Target, a DUF35 domain-containing protein from Gammaproteobacteria: MTELTTNLQWNLHCDFSQPQGELYSQFMSALKDKVFLGTKIGEKSYFPVKQFCSTTYQEPEKVLESDGVGVVESFTIYNKKPSRVAFPGADLTVEAPYIVAAISVHNSSQSFFHFLSGVDIDNPLALLKSIKAGLEVRPVWAENRQGNILDILYFEPVSS

Starting minibinder: ERRIRARLEKYDDGTVVVIFYDENDDPLSIYVTRLPDPDGEITEEERRRILENALYMLLVFGYN

The predicted pose of the binder on its target:
Amino acid sequence: MTELTTNLQWNLHCDFSQPQGELYSQFMSALKDKVFLGTKIGEKSYFPVKQFCSTTYQEPEKVLESDGVGVVESFTIYNKKPSRVAFPGADLTVEAPYIVAAISVHNSSQSFFHFLSGVDIDNPLALLKSIKAGLEVRPVWAENRQGNILDILYFEPVSS
Amino acid sequence: ERRIRARLEKYDDGTVVVIFYDENDDPLSIYVTRLPDPDGEITEEERRRILENALYMLLVFGYN
Repeated sequence: MTELTTNLQWNLHCDFSQPQGELYSQFMSALKDKVFLGTKIGEKSYFPVKQFCSTTYQEPEKVLESDGVGVVESFTIYNKKPSRVAFPGADLTVEAPYIVAAISVHNSSQSFFHFLSGVDIDNPLALLKSIKAGLEVRPVWAENRQGNILDILYFEPVSS
Repeated sequence: ERRIRARLEKYDDGTVVVIFYDENDDPLSIYVTRLPDPDGEITEEERRRILENALYMLLVFGYN
């Protein structure tokens, strides 16, 4: 058992959450059209878009398009009622319990975090079994899209 | 500074679970992921990345 001690000063670098300036604006705008943009940098593809590889300093060679279908790599179940959930570019409050999943959009070398629904949140063993089998998920798009991350309401299993 | 108590468990099939607890020892959130090599030991780097990702998920998507 590992016990973590952490302070409020947090310097975590996470590949999925790095803002991309102009490319990030393009990504958000494309959501209005149900298009999930990515970028190719060197031999790797990234969904959502990535401005450059911080290791090699390479910039994107081209913009890629996807329907956002992918697989769940990891998830978190939140058991307490939050005051708010902060997504990049959005501000909303959700009711616990809820699930946020790390989703690898097909061909992506990074994860995208978003709500996961269409699963039995009261049966996490069944969810874990599905994820071990390669649970494929698709975005559920808002009817009225405004060019922000909530244009995707949540991801759900493709077989649902 | 605030202490956040967590428990990390690795299972034989490569599943890793990180449970964060509130001040009453109730689970706040349960992070679940998989190691690329289910039979391998968790390297120090993998452990750090898993814990950092779990903490990020708690701080960004959980309680304020």

All structures and binding outcomes here are computed predictions, not measurements.

## Round 1

S to G at position 29 is predicted to weaken binding. S29, in the binder's third strand, rests against target Y78; with glycine, no reliable complex emerges. Glycine removes the side chain and may loosen the strand. The starting design remains the template, the best design so far.

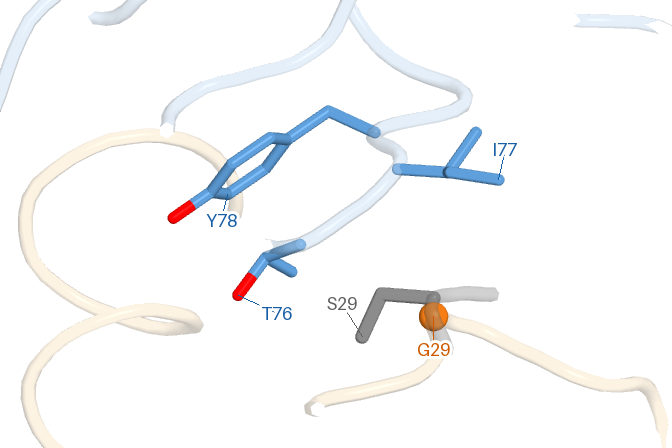
S to G at position 29 near target T76, I77 and Y78, with the old side chain gray, the new orange and target residues blue. Here and below, any dashes link polar atoms that lie close in one sampled model; the discussion ignores those that don't recur across predictions.

## Round 2

The predicted grip loosens with L to F at position 28. This third-strand leucine pairs its backbone with target N79 and leans on target K80. The variant finds no dependable placement, perhaps because a rigid ring fits poorly here. The template stays.

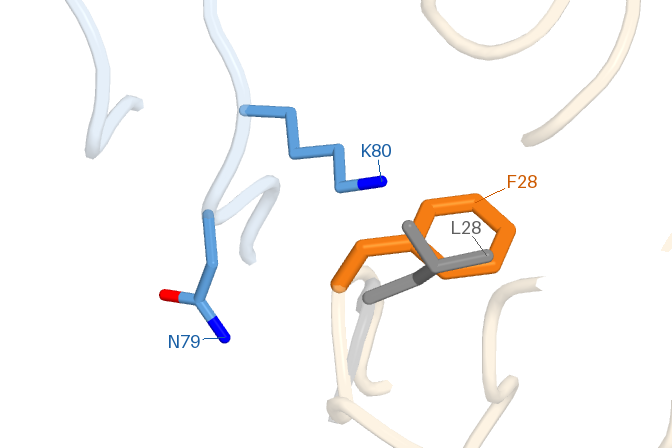
L to F at position 28, with target N79 and K80.

## Round 3

Once R to H at position 2, P to H at 27 and G to Q at 62 are introduced, the modelled interaction stays about as strong. These loop positions previously only grazed the target. Now the binder shifts, and H2, H27 and Q62 hydrogen-bond to target W10, N79 and K80, respectively. Losses, including binder D22's salt bridge to target K80, may offset the gains. None is kept.

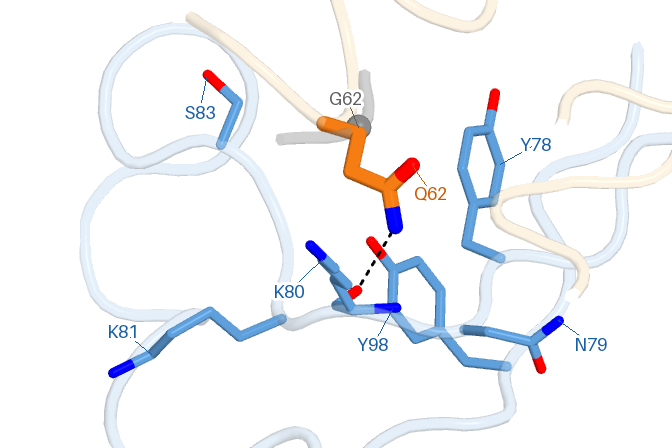
G to Q at position 62, with the old binder overlaid on the new pose, near target Y78, K80 and Y98.

## Round 4

With I to L at position 30, Y to E at 56 and F to V at 61, the binder likely ranks below the template. No credible complex forms. In the template, I30 pairs its backbone with target I77, while on the helix Y56 meets target F16 and F61 nestles among target Y78, F87, V100 and F113. Losing the rings could be costly, but the mutations cannot be judged separately. All are dropped.

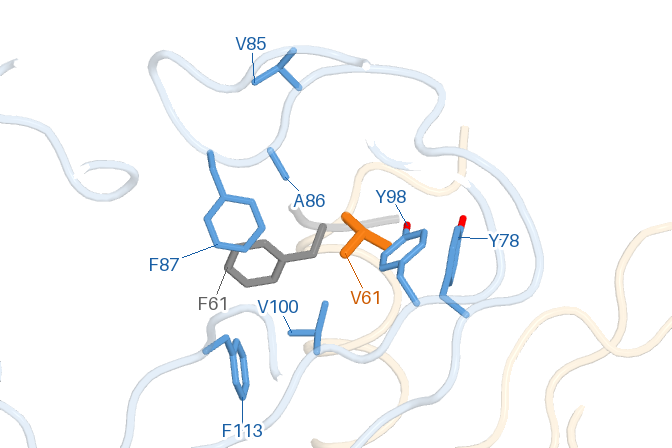
F to V at position 61, with target Y78, F87, V100 and F113.

## Round 5

With I to T at position 30, Y to H at 31 and V to Q at 60, the predicted bond is stronger than the template's. In the third strand, T30 retains the backbone pairing with target I77. H31 trades tyrosine's contact with target S74 for a hydrogen bond to target T76, a natural partner for a polar ring. On the helix, Q60 reaches target F16, whereas valine only brushed target A86. No single mutation can be credited, and all enter the template.

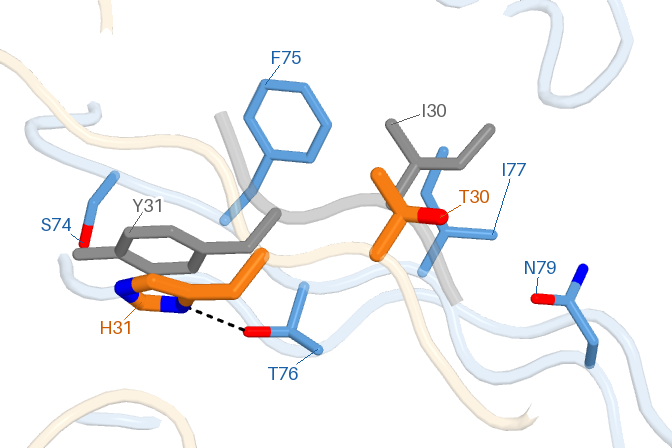
I to T at position 30 and Y to H at 31, with target S74, T76 and I77.

## Round 6

R to M at position 47 has little effect on predicted binding. Both side chains lie against target L4 from the binder's helix, suggesting that this contact needs no charge. The template keeps arginine.

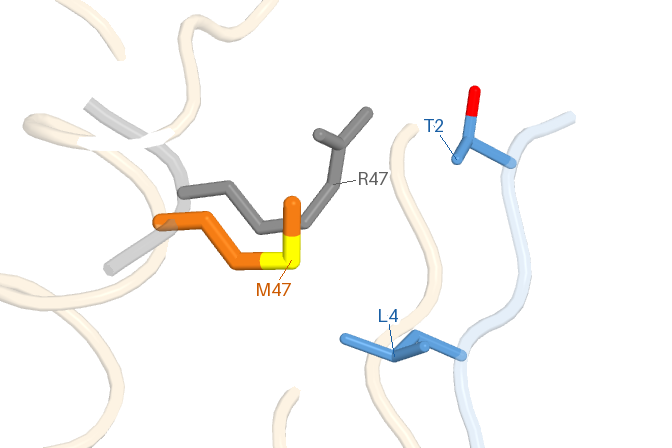
R to M at position 47, with target T2 and L4.

## Round 7

The modelled grip tightens with R to K at position 2 and N to R at 53. The loop residue at 2 gives up its contact with target L12. On the helix, asparagine had no lasting partner, but R53 forms a salt bridge with target E73, hydrogen-bonds to target S111 and lies against target F113. Its reach and charge probably explain the gain, although it is not tested alone. Both mutations are kept.

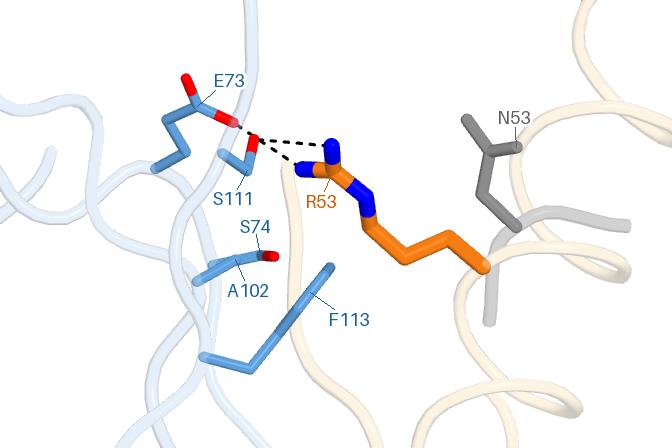
N to R at position 53, with target E73, S111 and F113.

## Round 8

Once E to T at position 9, D to G at 13 and L to K at 58 are introduced, the predicted interaction weakens sharply. T9, in the first strand, gains contact with target M1 and E3, and helix position 58 still only skims target Y78. In a loop, glycine erases D13's salt bridge to target K132, a plausible but unisolated cause. All are discarded.

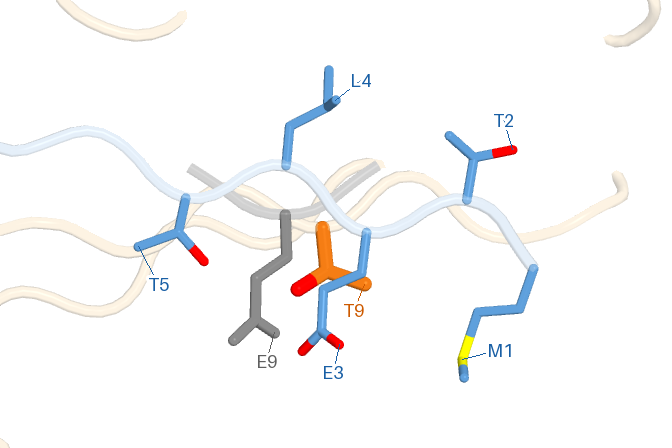
E to T at position 9, with target M1 and E3.

## Round 9

With H to L at position 31, the binder likely ranks far below the template. Histidine hydrogen-bonds to target T76 and the backbone of target F75. Leucine's side chain can do neither and hardly reaches them, and binder T15 and R34 also lose hydrogen bonds to target K132. This strand position appears to favor a polar ring, and histidine stays.

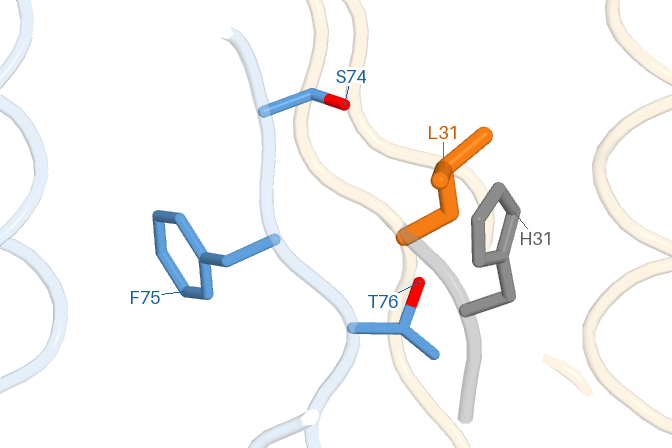
H to L at position 31, with target S74, F75 and T76.

## Round 10

In the variant with Y to P at position 63, the computed bond is stronger than the template's. Tyrosine, in the binder's closing loop, scarcely meets target S83, whereas proline settles against target K80. Its restricted backbone may steady this end of the chain. Proline joins the template.

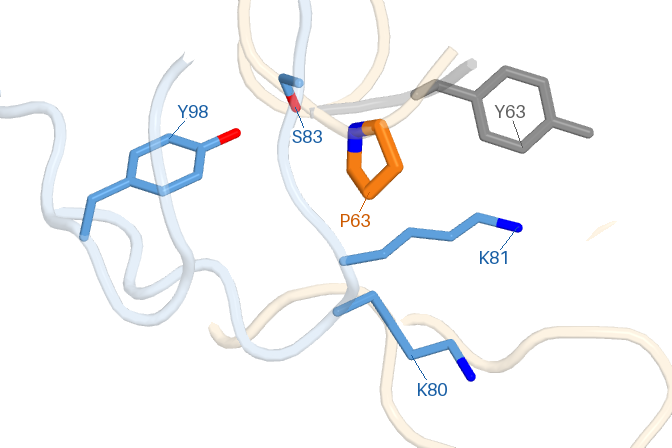
Y to P at position 63, with the old binder overlaid on the new pose, near target K80 and S83.

## Round 11

R to K at position 3 leaves predicted binding about the same. Lysine touches target N7 from the opening loop, where arginine had no regular partner. The charge is conserved, and the added contact seems to matter little. Arginine stays.

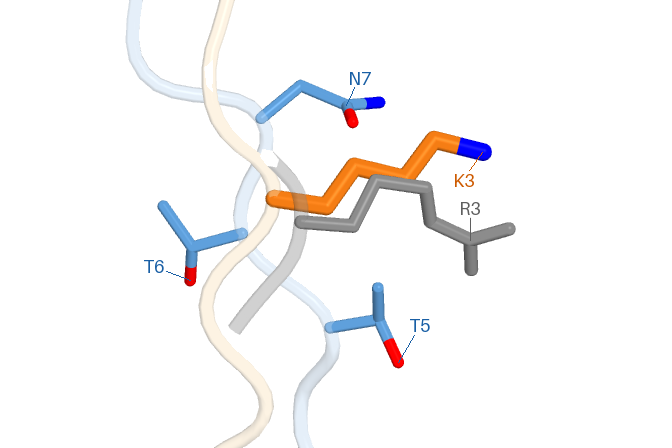
R to K at position 3, with target T5, T6 and N7.

## Round 12

The predicted grip neither tightens nor loosens appreciably with L to M at position 28 and E to D at 52. Methionine preserves leucine's contacts with target N79 and K80, so this site may accept a flexible chain more readily than round 2's ring. Helix position 52 loses only a glancing contact with target L12. Neither is adopted.

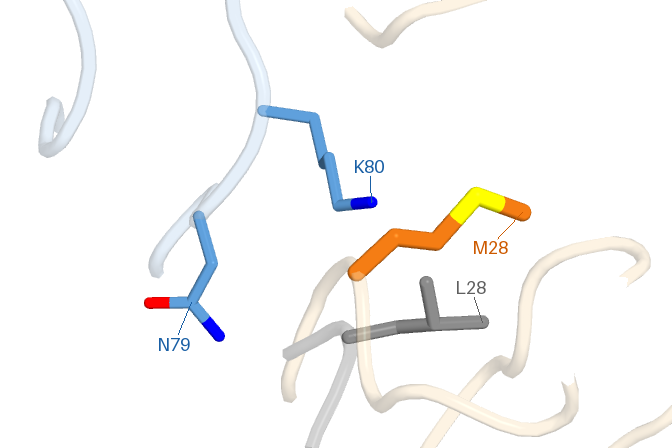
L to M at position 28, with target N79 and K80.

## Round 13

Once Y to Q at position 56 is introduced, the modelled interaction weakens greatly. Glutamine still touches target F16 and F113 from the helix, so the contacts alone do not explain the drop. A broad aromatic face probably suits these phenylalanines better than a polar amide. Tyrosine is retained.

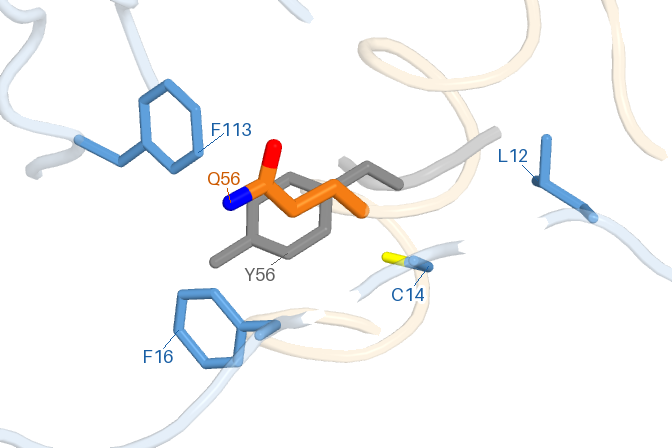
Y to Q at position 56, with target F16 and F113.

## Round 14

With N to I at position 64, the binder likely ranks above the template. Either terminal residue only brushes target S83 and R84, so direct contact offers no explanation. Neighboring binder P63 gains a backbone hydrogen bond to target S83, hinting at a better-seated tail. Isoleucine is carried forward.

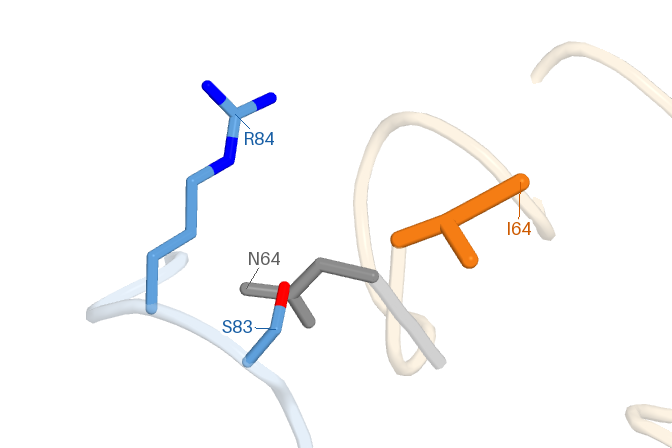
N to I at position 64, with target S83 and R84.

## Round 15

In the variant with P to Q at position 63, the predicted bond is weaker than the template's. Glutamine keeps the link to target S83, touches target Y78 and adds hydrogen bonds to target K80 and Y98. However, binder L8 loses its backbone pairing with target L4, and binder T15 its hydrogen bond to target K132. Proline's rigidity may be worth more than the new bonds, and it stays.

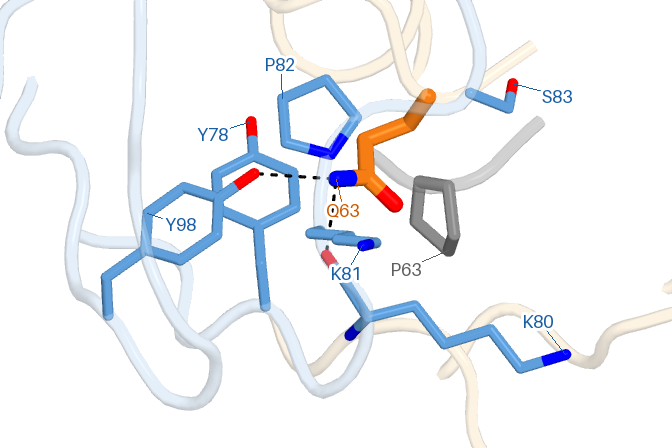
P to Q at position 63, with target Y78, K80, S83 and Y98.

## Round 16

Together, E to I at position 9, L to A at 59 and F to G at 61 greatly weaken predicted binding. I9 removes a like-charge pairing with target E3, and A59 touches target W10 instead of bonding through its backbone to target R84. G61 retains the backbone bond to target Y98 but vacates the hydrophobic pocket, probably the main cost. Binder R53 also loses its salt bridge. None is kept.

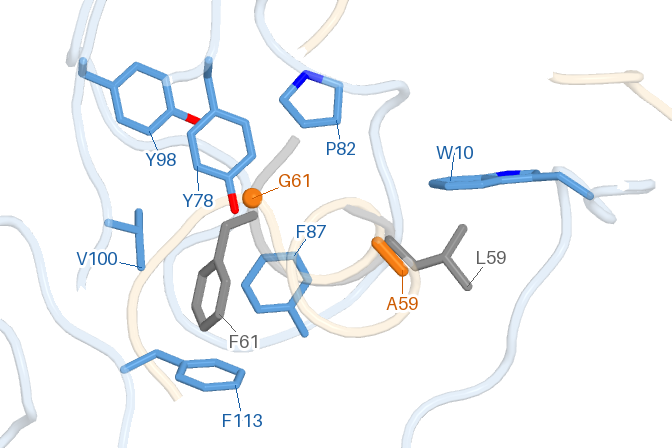
F to G at position 61 and L to A at 59, with target W10, Y78, F87, V100 and F113.

## Round 17

The computed grip loosens markedly with E to H at position 52, M to V at 57 and I back to N at 64. No trustworthy complex remains to inspect. In the template, E52 has no lasting contact, while M57 extends from the helix to target T76, V100, A101 and F113. Short, branched valine may lack that reach and suits helices less well, though the reversal at 64 may also contribute. The template stands.

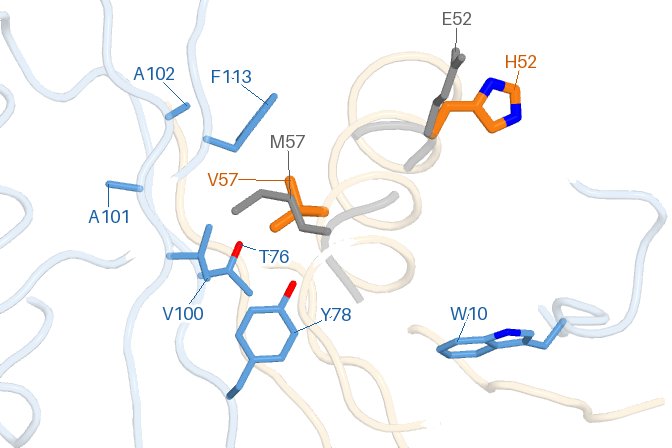
M to V at position 57 and E to H at 52, with target W10, T76, V100, A101 and F113.

## Round 18

Once A to Q at position 6, R to S at 53 and F to Y at 61 are introduced, the predicted interaction weakens. Q6 loses alanine's first-strand pairing with target T6, and S53 loses arginine's links to target E73, S111 and nearby residues. Y61 preserves the pocket contacts and adds target A86, so the other two mutations are likelier causes. All are dropped.

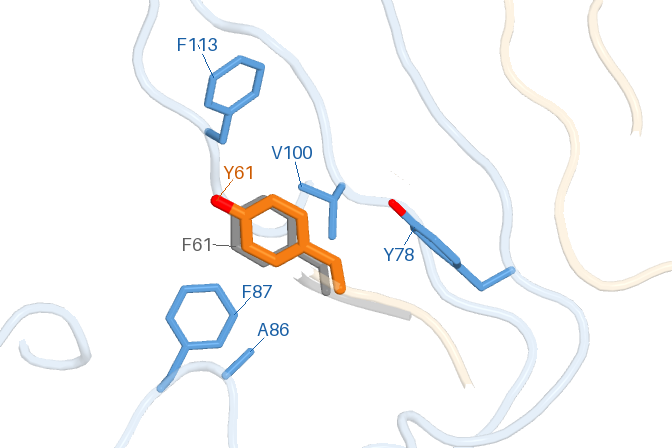
F to Y at position 61, with target Y78, A86, F87, V100 and F113.

## Round 19

With R to F at position 48, the binder likely ranks alongside the template. Neither side chain engages the target consistently from this helix position, which may explain the indifference. Arginine stays.

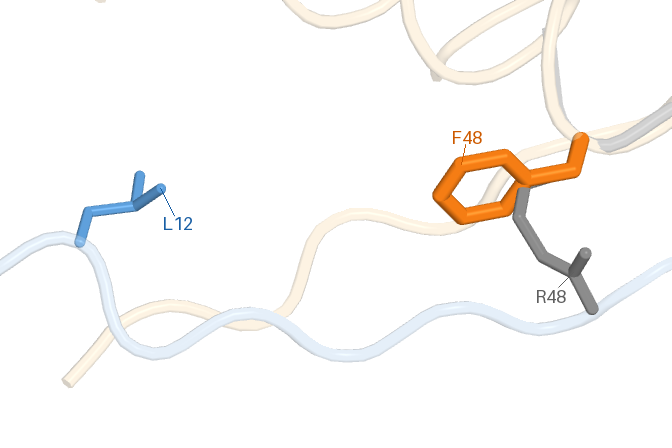
R to F at position 48, with target L12.

## What the predictions favor

The best design is the round 14 template, predicted to bind far better than the start, with a confidently modelled interface. It carries new residues K2, T30, H31, R53, Q60, P63 and I64.

Final sequence: EKRIRARLEKYDDGTVVVIFYDENDDPLSTHVTRLPDPDGEITEEERRRILERALYMLLQFGPI

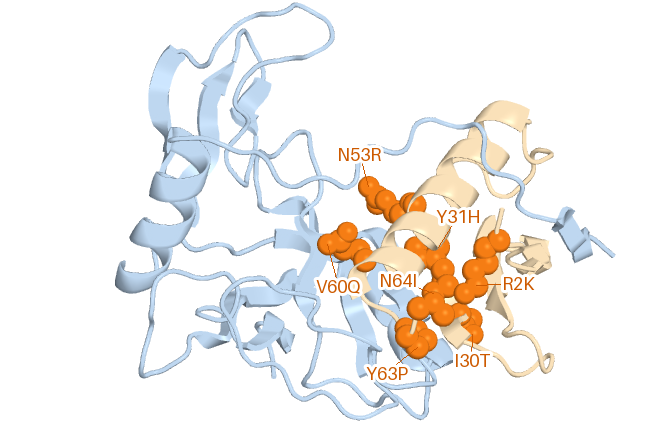
The final complex, with the target pale blue, the binder pale orange and side chains that differ from the start as orange spheres.

The predictions favor backbone pairing along two stretches of the target. Binder I4, A6, L8 and K10 pair with the segment from target T2 to L8, while binder L28, T30 and V32 pair with target N79, I77 and F75. Along the latter stretch, the models prefer leucine or methionine to phenylalanine at 28, serine to glycine at 29, and hydrogen-bonding histidine to leucine at 31.

On the helix, they favor large side chains against the hydrophobic surface around target F113: an aromatic at 56, long methionine at 57 and a ring at 61. Complementary charges flank this surface, with binder R53 meeting target E73, binder D13 meeting target K132 and binder D22 meeting target K80. Apart from position 56, the evidence for these helix and charge preferences comes from combined mutations or modelled contacts. The tail does best with proline at 63 and isoleucine at 64.

The predictions argue against shrinking the hydrophobic anchors, removing the salt bridges or assuming that extra contacts mean tighter binding. The substitutions tried at positions 3, 47 and 48 make little predicted difference.